# A minibinder on the helical face of an Rrf2 family regulator

The surface covered here, on an Rrf2 family transcriptional regulator from the Patescibacteria group, comprises the N-terminal tail, the short helix after it and a largely nonpolar helical face near the C-terminus. The binder has 69 residues in four helices.

Target sequence: MSSLFRVSRRCHDGLVFLGLLAERYGSGAFLTVPQAASSSLSGAGYLEQIVGPLREAGMVEARRGPGGGYRLTRDPRTITIGEIVRLLEGPTALVECQAREGCPQKRGCGSRKMWNTLQGRINETLGTMTLAEIA

Starting binder: SILRKLLALFSRNPEEDEEDPTGGGFDRMFENDPELEEMLREAGEENESMRRIYEAFLEAKREYEELRQ

Backbone model:
């Protein structure tokens, strides 16, 4: 199956992680470190690469000690997928075709225009699509 | 869940970049990828944001087919 975007593994796994936190938000429960590590996230060091930017942005909080772990700081109805992608990929993450020198699609000018239009409309939609909506 | 369907749209597979010298996963996507189209259609029935993505995909596909004529 073809894909509509290319995102890093960090962004993909970060969305999985945030979905797990969103499921627990209503209860106030923390997602424990073992639970986070077992959810297709690899190793504690890799988990920090995902969580670090989210904590820095104030989206996720961490608690040390027994019964600690991670949880959202905001209602997932207020967190958009576009916001998450920007935090984890950087400002230009969804514009992969145009970022490369010597774009391999230069002969298909009409196809590139359609791709850019599709990407723009998807980006607009992600900017209003909430974490609560998809978790 | 909608999350699983959204994640399926994101590719981390560098091998797809190598399959077509024109870089044109577009052509394959618009010409012959019924799995993608059906997944988008199903997601769009469950979720308004996914419906907008499906509609954007269909519009792009229509334009692609017109350019080929």
């Amino acid at each position: 199956m073809s894909s509509l975007f290319r995102v890093s593994r960090r962004c993909h796994d970060g969305l999985v992680f945030l979905g797990l936190l969103a499921e627990r938000y209503g209860s106030g429960a923390f997602l424990t470190v073992p639970q986070a590590a077992s959810s297709s996230l690899s190793g504690a060091g890799y988990l920090e690469q995902i969580v670090g930017p989210l904590r820095e942005a104030g989206m996720v909080e961490a608690r040390r000690g027994p019964g600690g772990g991670y949880r959202l700081t905001r209602d997932p109805r207020t967190i958009t997928i576009g916001e998450i992608v920007r935090l984890l990929e950087g400002p230009t993450a969804l514009v992969e075709c145009q970022a490369r020198e010597g774009c391999p699609q230069k002969r298909g000018c009409g196809s590139r225009k359609m791709w850019n239009t599709l990407q723009g409309r998807i980006n607009e939609t992600l900017g209003t699509m909430t974490l609560a909506e998809i978790a | 869940s909608i999350l699983r369907k959204l994640l399926a749209l994101f590719s981390r597979n560098p091998e797809e970049d190598e399959e077509d010298p024109t870089g044109g996963g577009f052509d394959r996507m618009f010409e012959n990828d019924p799995e993608l189209e059906e997944m988008l259609r199903e997601a769009g029935e469950e979720n308004e944001s996914m419906r907008r993505i499906y509609e954007a995909f269909l519009e792009a596909k229509r334009e692609y087919e017109e350019l080929r004529q």

Nothing was measured: the structures were predicted, and each effect reflects a computed assessment of the interface. Every variant was built on the working design, the best so far, and replaced it only if predicted to bind better. Swaps always refer to binder residues.

## Around helix 2

The first variant was R12N+T22W+E35V. Loop residue Arg12 had rested against target His12, Glu35 in helix 3 against target Met1, and Thr22 in helix 2 had no consistent partner. Predicted binding strength seemed level with the starting design. Trp22 reached target Arg112 and Trp115 and Val35 stayed with Met1, but Asn12 left His12, so gains and losses may have cancelled.

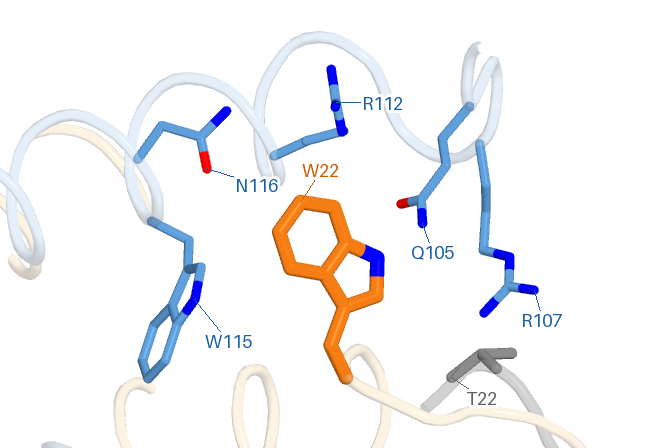
T22W near target Arg112 and Trp115, with the old side chain gray, the new one orange and target residues blue. Dashes in these pictures mark polar contacts in a single prediction; the text goes by what most predictions agree on, which may be fewer bonds.

A8L+F30L changed Ala8 in helix 1, which grazed target Met1, and Phe30 in helix 2, which lay against target Leu118. Computationally, this binder bound comparably to the working design. Neither leucine held a contact and the pose shifted. Binder Leu9 lost its backbone hydrogen bonds to the tail, perhaps offset by new contacts from binder Phe10, Phe26 and Asp27.

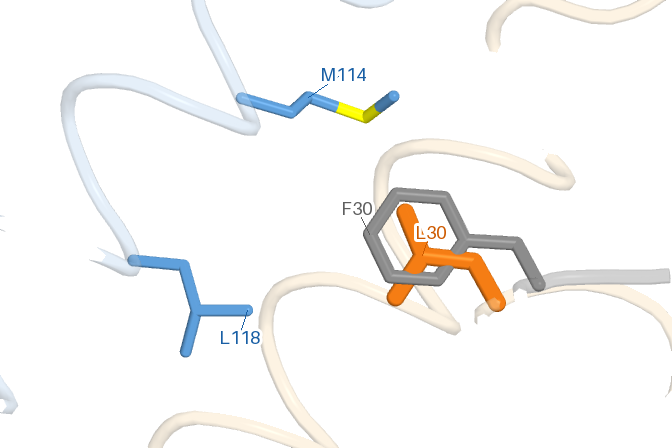
F30L beside target Met114 and Leu118.

## Helix 1

In L6F+L9V, the outgoing Leu6 had touched target Ile81, while Leu9 had leaned on target Leu4 and made backbone hydrogen bonds with Leu4 and Phe5. The predicted outcome was a gain, and both swaps were carried forward. Phe6 spanned target Leu15, Ile81, Leu126 and Met129, whereas Val9 kept only the Leu4 interactions. The larger ring probably filled a nonpolar hollow more completely, although this variant could not separate the swaps.

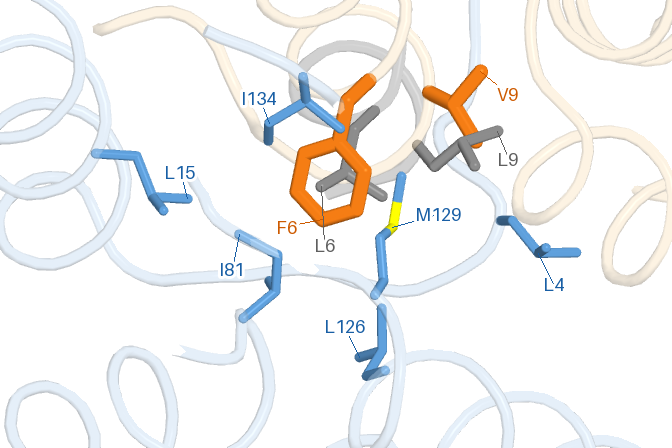
L6F+L9V among target Leu4, Leu15, Ile81, Leu126 and Met129.

Next came L7M+S11A+L67V. Leu7 had sat against target His12 and Leu15, Ser11 against His12, and Leu67, in helix 4, against target Gly110. This binder underperformed the working design in the prediction. Met7 and Ala11 kept the same partners, while the shorter Val67 fell out of contact. Either that lost reach or a poorer fit in helix 1 could have been responsible.

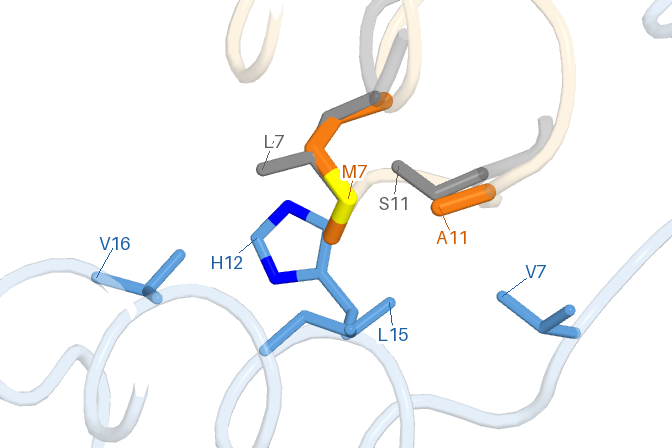
L7M+S11A near target His12 and Leu15.

## Across helices 2, 3 and 4

E35D shortened a helix 3 side chain that by now only brushed target Met1. Introducing it left the predicted affinity essentially unchanged. Asp35 had no lasting contact, but there had apparently been little to lose.

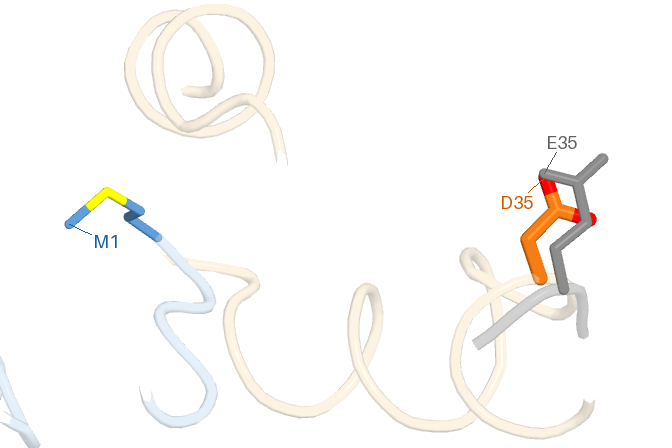
E35D with target Met1.

E63I replaced a helix 4 glutamate lying against target Met114. It had no clear effect on modelled binding. Ile63 kept that contact, suggesting that the carbon portion of either side chain sufficed.

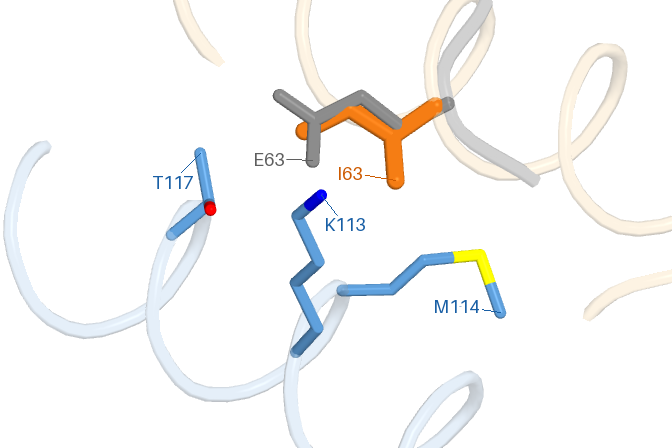
E63I near target Lys113, Met114 and Thr117.

F26P removed a helix 2 ring that touched target Ser111, Met114 and Trp115. The variant's computed binding strength seemed about the same as the working design's. Pro26 retained only Trp115, and binder Arg52 and Glu63 lost contacts too. A small nonpolar residue against Trp115 may have been enough, though the contacts did not explain why the losses cost so little.

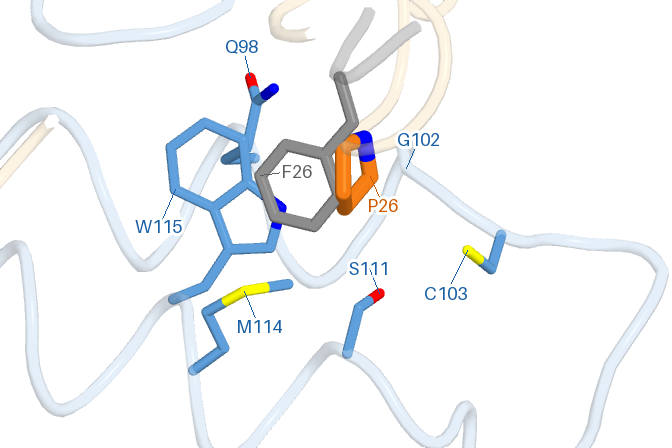
F26P near target Ser111, Met114 and Trp115.

## The Leu15 patch and the interface rim

F6V put a small branched residue where the helix 1 ring had met target Leu15, Ile81, Leu126 and Met129. Computationally, it bound far less favorably than the working design. Val6 only skimmed target Met129 and Ile134, and binder Leu3 and Phe10 lost contacts with target Leu15 and Ile122. Valine is nonpolar too, so the likely problem was unfilled space, possibly compounded by its weaker preference for helices.

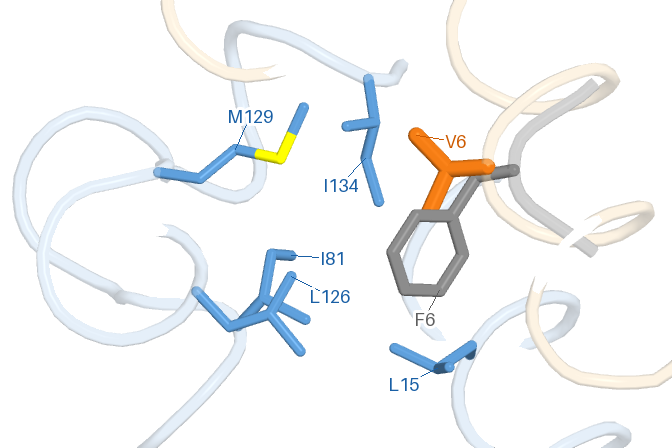
F6V among target Leu15, Ile81, Leu126, Met129 and Ile134.

F57Y added a hydroxyl to a helix 4 ring that rested on target Leu4. Against the working design, the predicted outcome was a wash. Tyr57 left Leu4 and just reached target Leu118, while binder Asp17 formed a salt bridge with target Arg6, which may have compensated.

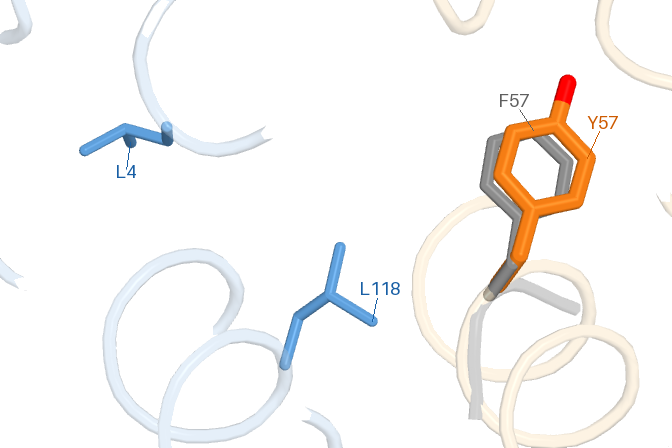
F57Y with target Leu4 and Leu118.

E35F revisited the glutamate at the edge of target Met1. This binder was predicted to match the working design. The pose shifted, but Phe35 found no stable partner, and extra nonpolar surface presumably offers little when it has nothing to cover.

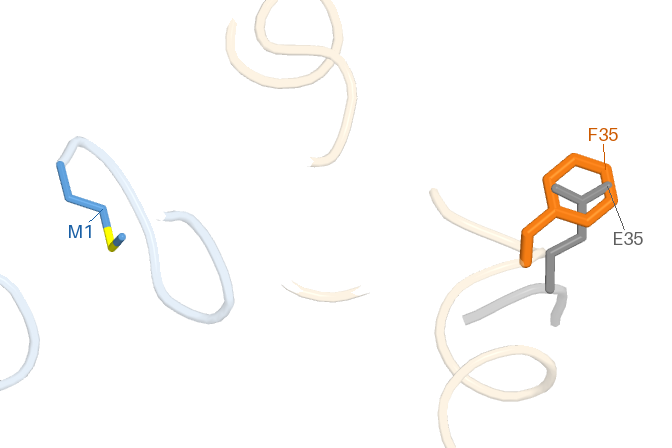
E35F with target Met1.

F26L+E59R altered both the ring against target Ser111, Met114 and Trp115 and a helix 4 glutamate salt-bridged to target Arg121. Introducing the pair left the computed affinity about where it was. Leu26 still touched Ser111 and Trp115. Arg59 lay against Arg121 despite their like charges, so the salt bridge seemed dispensable, perhaps because water screens charges at an interface edge.

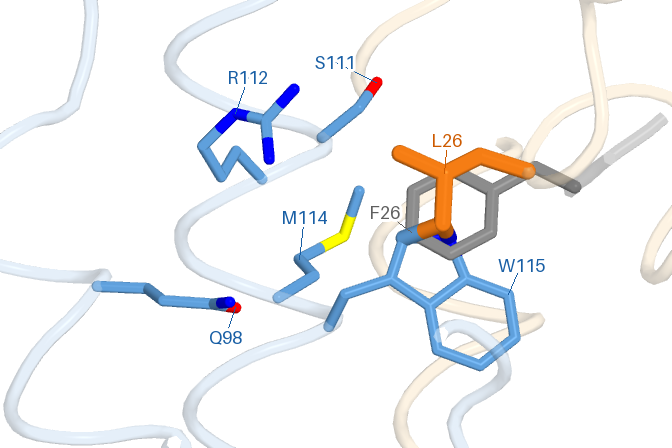
F26L near target Ser111, Met114 and Trp115.

E19R reversed the charge of a loop residue with no regular target contact. It had no appreciable effect on predicted binding. Arg19 also stayed clear of the target, which probably explained the indifference.

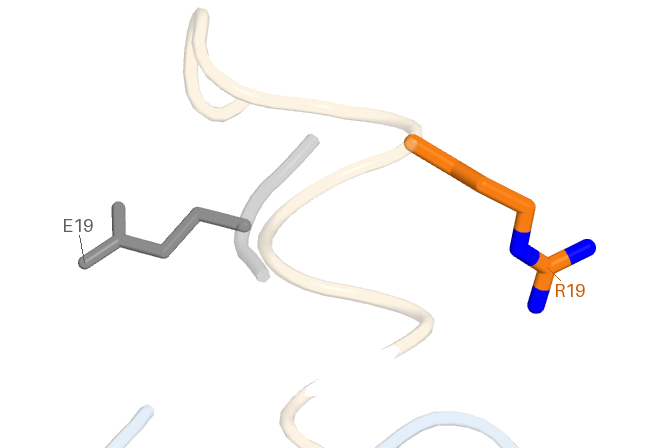
E19R, with no target residue close enough to be drawn.

L7Q+L67S made two leucines polar: Leu7, against target His12 and Leu15, and Leu67, against target Gly110. Predicted binding strength seemed lower than for the working design. Gln7 hydrogen-bonded to the His12 backbone but let go of Leu15, as did binder Leu3, and Ser67 merely grazed target Met114. The new bond apparently did not repay the lost packing. As in L7M+S11A+L67V, both leucines changed together, so neither could be blamed alone.

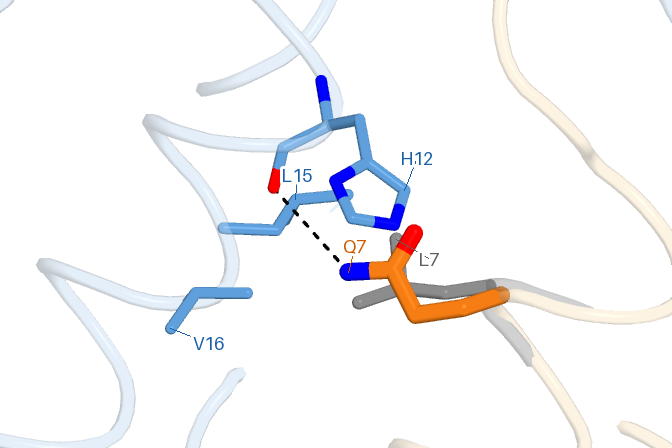
L7Q near target His12, Leu15 and Val16.

In D17H+G23E+R52S, loop residue Asp17 and helix 2 residue Gly23 had no dependable contacts, while Arg52 in helix 4 lay along target Thr125 and hydrogen-bonded to Thr128. Computationally, the variant bound about as well as the working design. His17 and Glu23 stayed unengaged, and Ser52 lost the hydrogen bond. New contacts from binder Pro21 to target Trp115, and from binder Ile53 and Phe57 to target Phe5, may have made up for it.

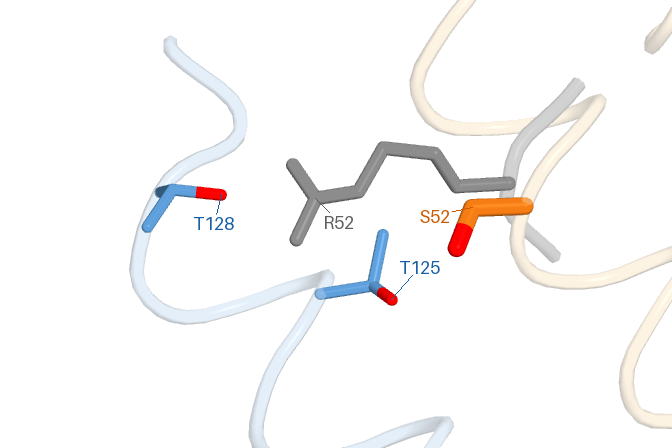
R52S beside target Thr125 and Thr128.

## The target's tail and Trp115

N13G removed the side chain of a residue just after helix 1 that had no settled contact. The predicted outcome, relative to the working design, was a gain, and the swap was kept. Gly13 made a backbone hydrogen bond with target Phe5, as binder Ser11 and Arg12 now did too. Glycine can adopt backbone angles that other residues disfavor, which plausibly let the loop fit closely along the tail.

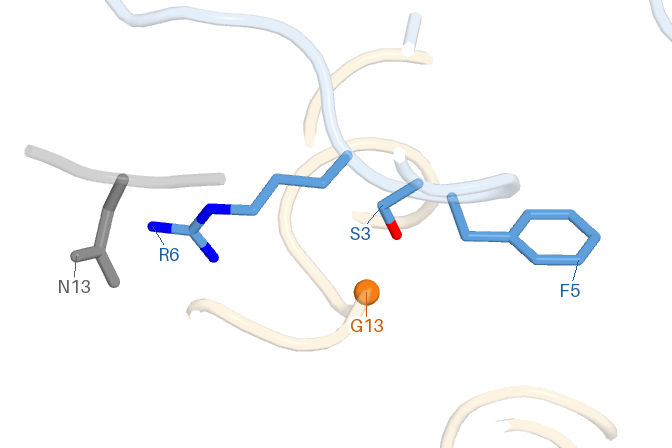
N13G beside target Ser3, Phe5 and Arg6.

D17P+M29F+Y64W changed the unengaged loop residue Asp17, helix 2's Met29, which touched target Leu4 and Phe5, and helix 4's Tyr64, which touched target Met114. This binder was predicted to outbind the working design, and all three swaps were carried forward. Phe29 kept both partners and added target Trp115, Trp64 stayed on Met114, and Pro17 brushed target Ser2. Binder Pro21 and Thr22 also settled against target Trp115 and Ser111. Fuller aromatic packing or a stiffer loop could have helped, but no swap was tested alone.

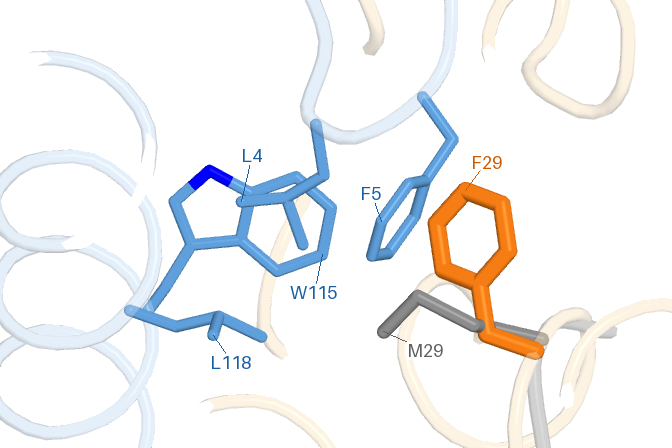
M29F among target Leu4, Phe5, Trp115 and Leu118.

F26K placed a charge where the helix 2 ring met target Ser111, Met114 and Trp115. Introducing it decreased the predicted affinity. Lys26 held no contact, and binder Pro21 and Thr22 lost their hold on Trp115 and Ser111. Proline and leucine had been tolerated here, albeit in an earlier working design, so nonpolar character probably mattered more than the ring itself.

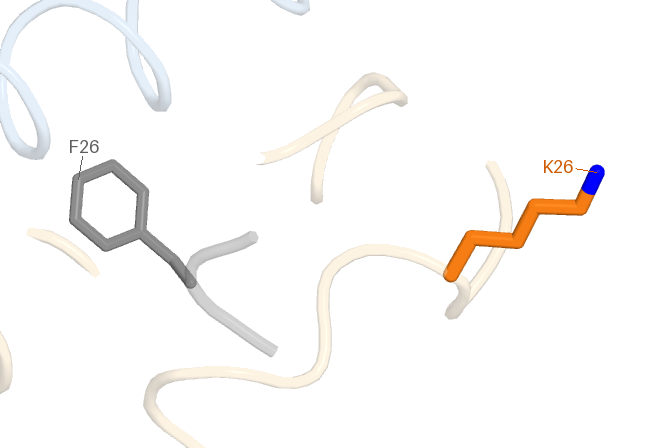
F26K, with no target residue close enough to be drawn.

## What this target wants

The best design was L6F+L9V+N13G+D17P+M29F+Y64W. It was predicted to bind far better than the start, with a confidently modelled interface.

Final binder: SILRKFLAVFSRGPEEPEEDPTGGGFDRFFENDPELEEMLREAGEENESMRRIYEAFLEAKREWEELRQ

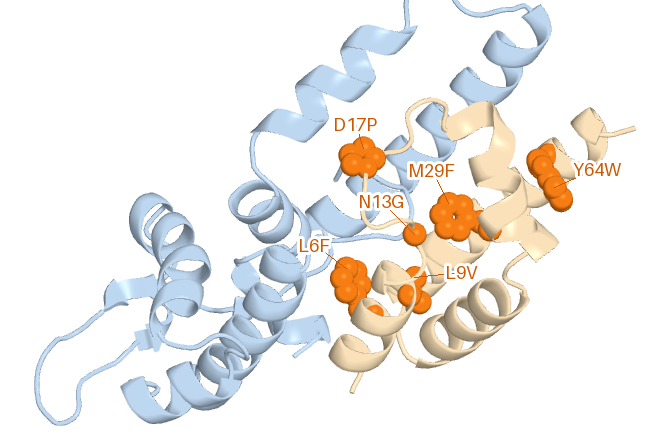
The final complex, with the target pale blue, the binder pale orange and side chains that differ from the start as orange spheres.

The predictions favor a large nonpolar side chain such as phenylalanine at binder position 6, filling the space among target Leu15, Ile81, Leu126 and Met129. They favor glycine at 13, where the loop's backbone meets target Phe5, and a nonpolar residue at 26 against target Trp115. Phe29, bridging the target's tail and Trp115, and Trp64, on target Met114, fit the same packing theme, though their evidence came only from a group of swaps. Binder Phe10 contacted both the tail and target Ile122, but was never varied.

The predictions argue against shrinking position 6 to valine, putting lysine at 26, or replacing Leu7 and Leu67 together. The swaps tried at 19, 35, 57 and 63 made little computed difference, and the salt bridge at 59 appeared optional. Overall, the modelled interface favors well-filled nonpolar patches and backbone hydrogen bonds to the target's tail over added charges at the rim.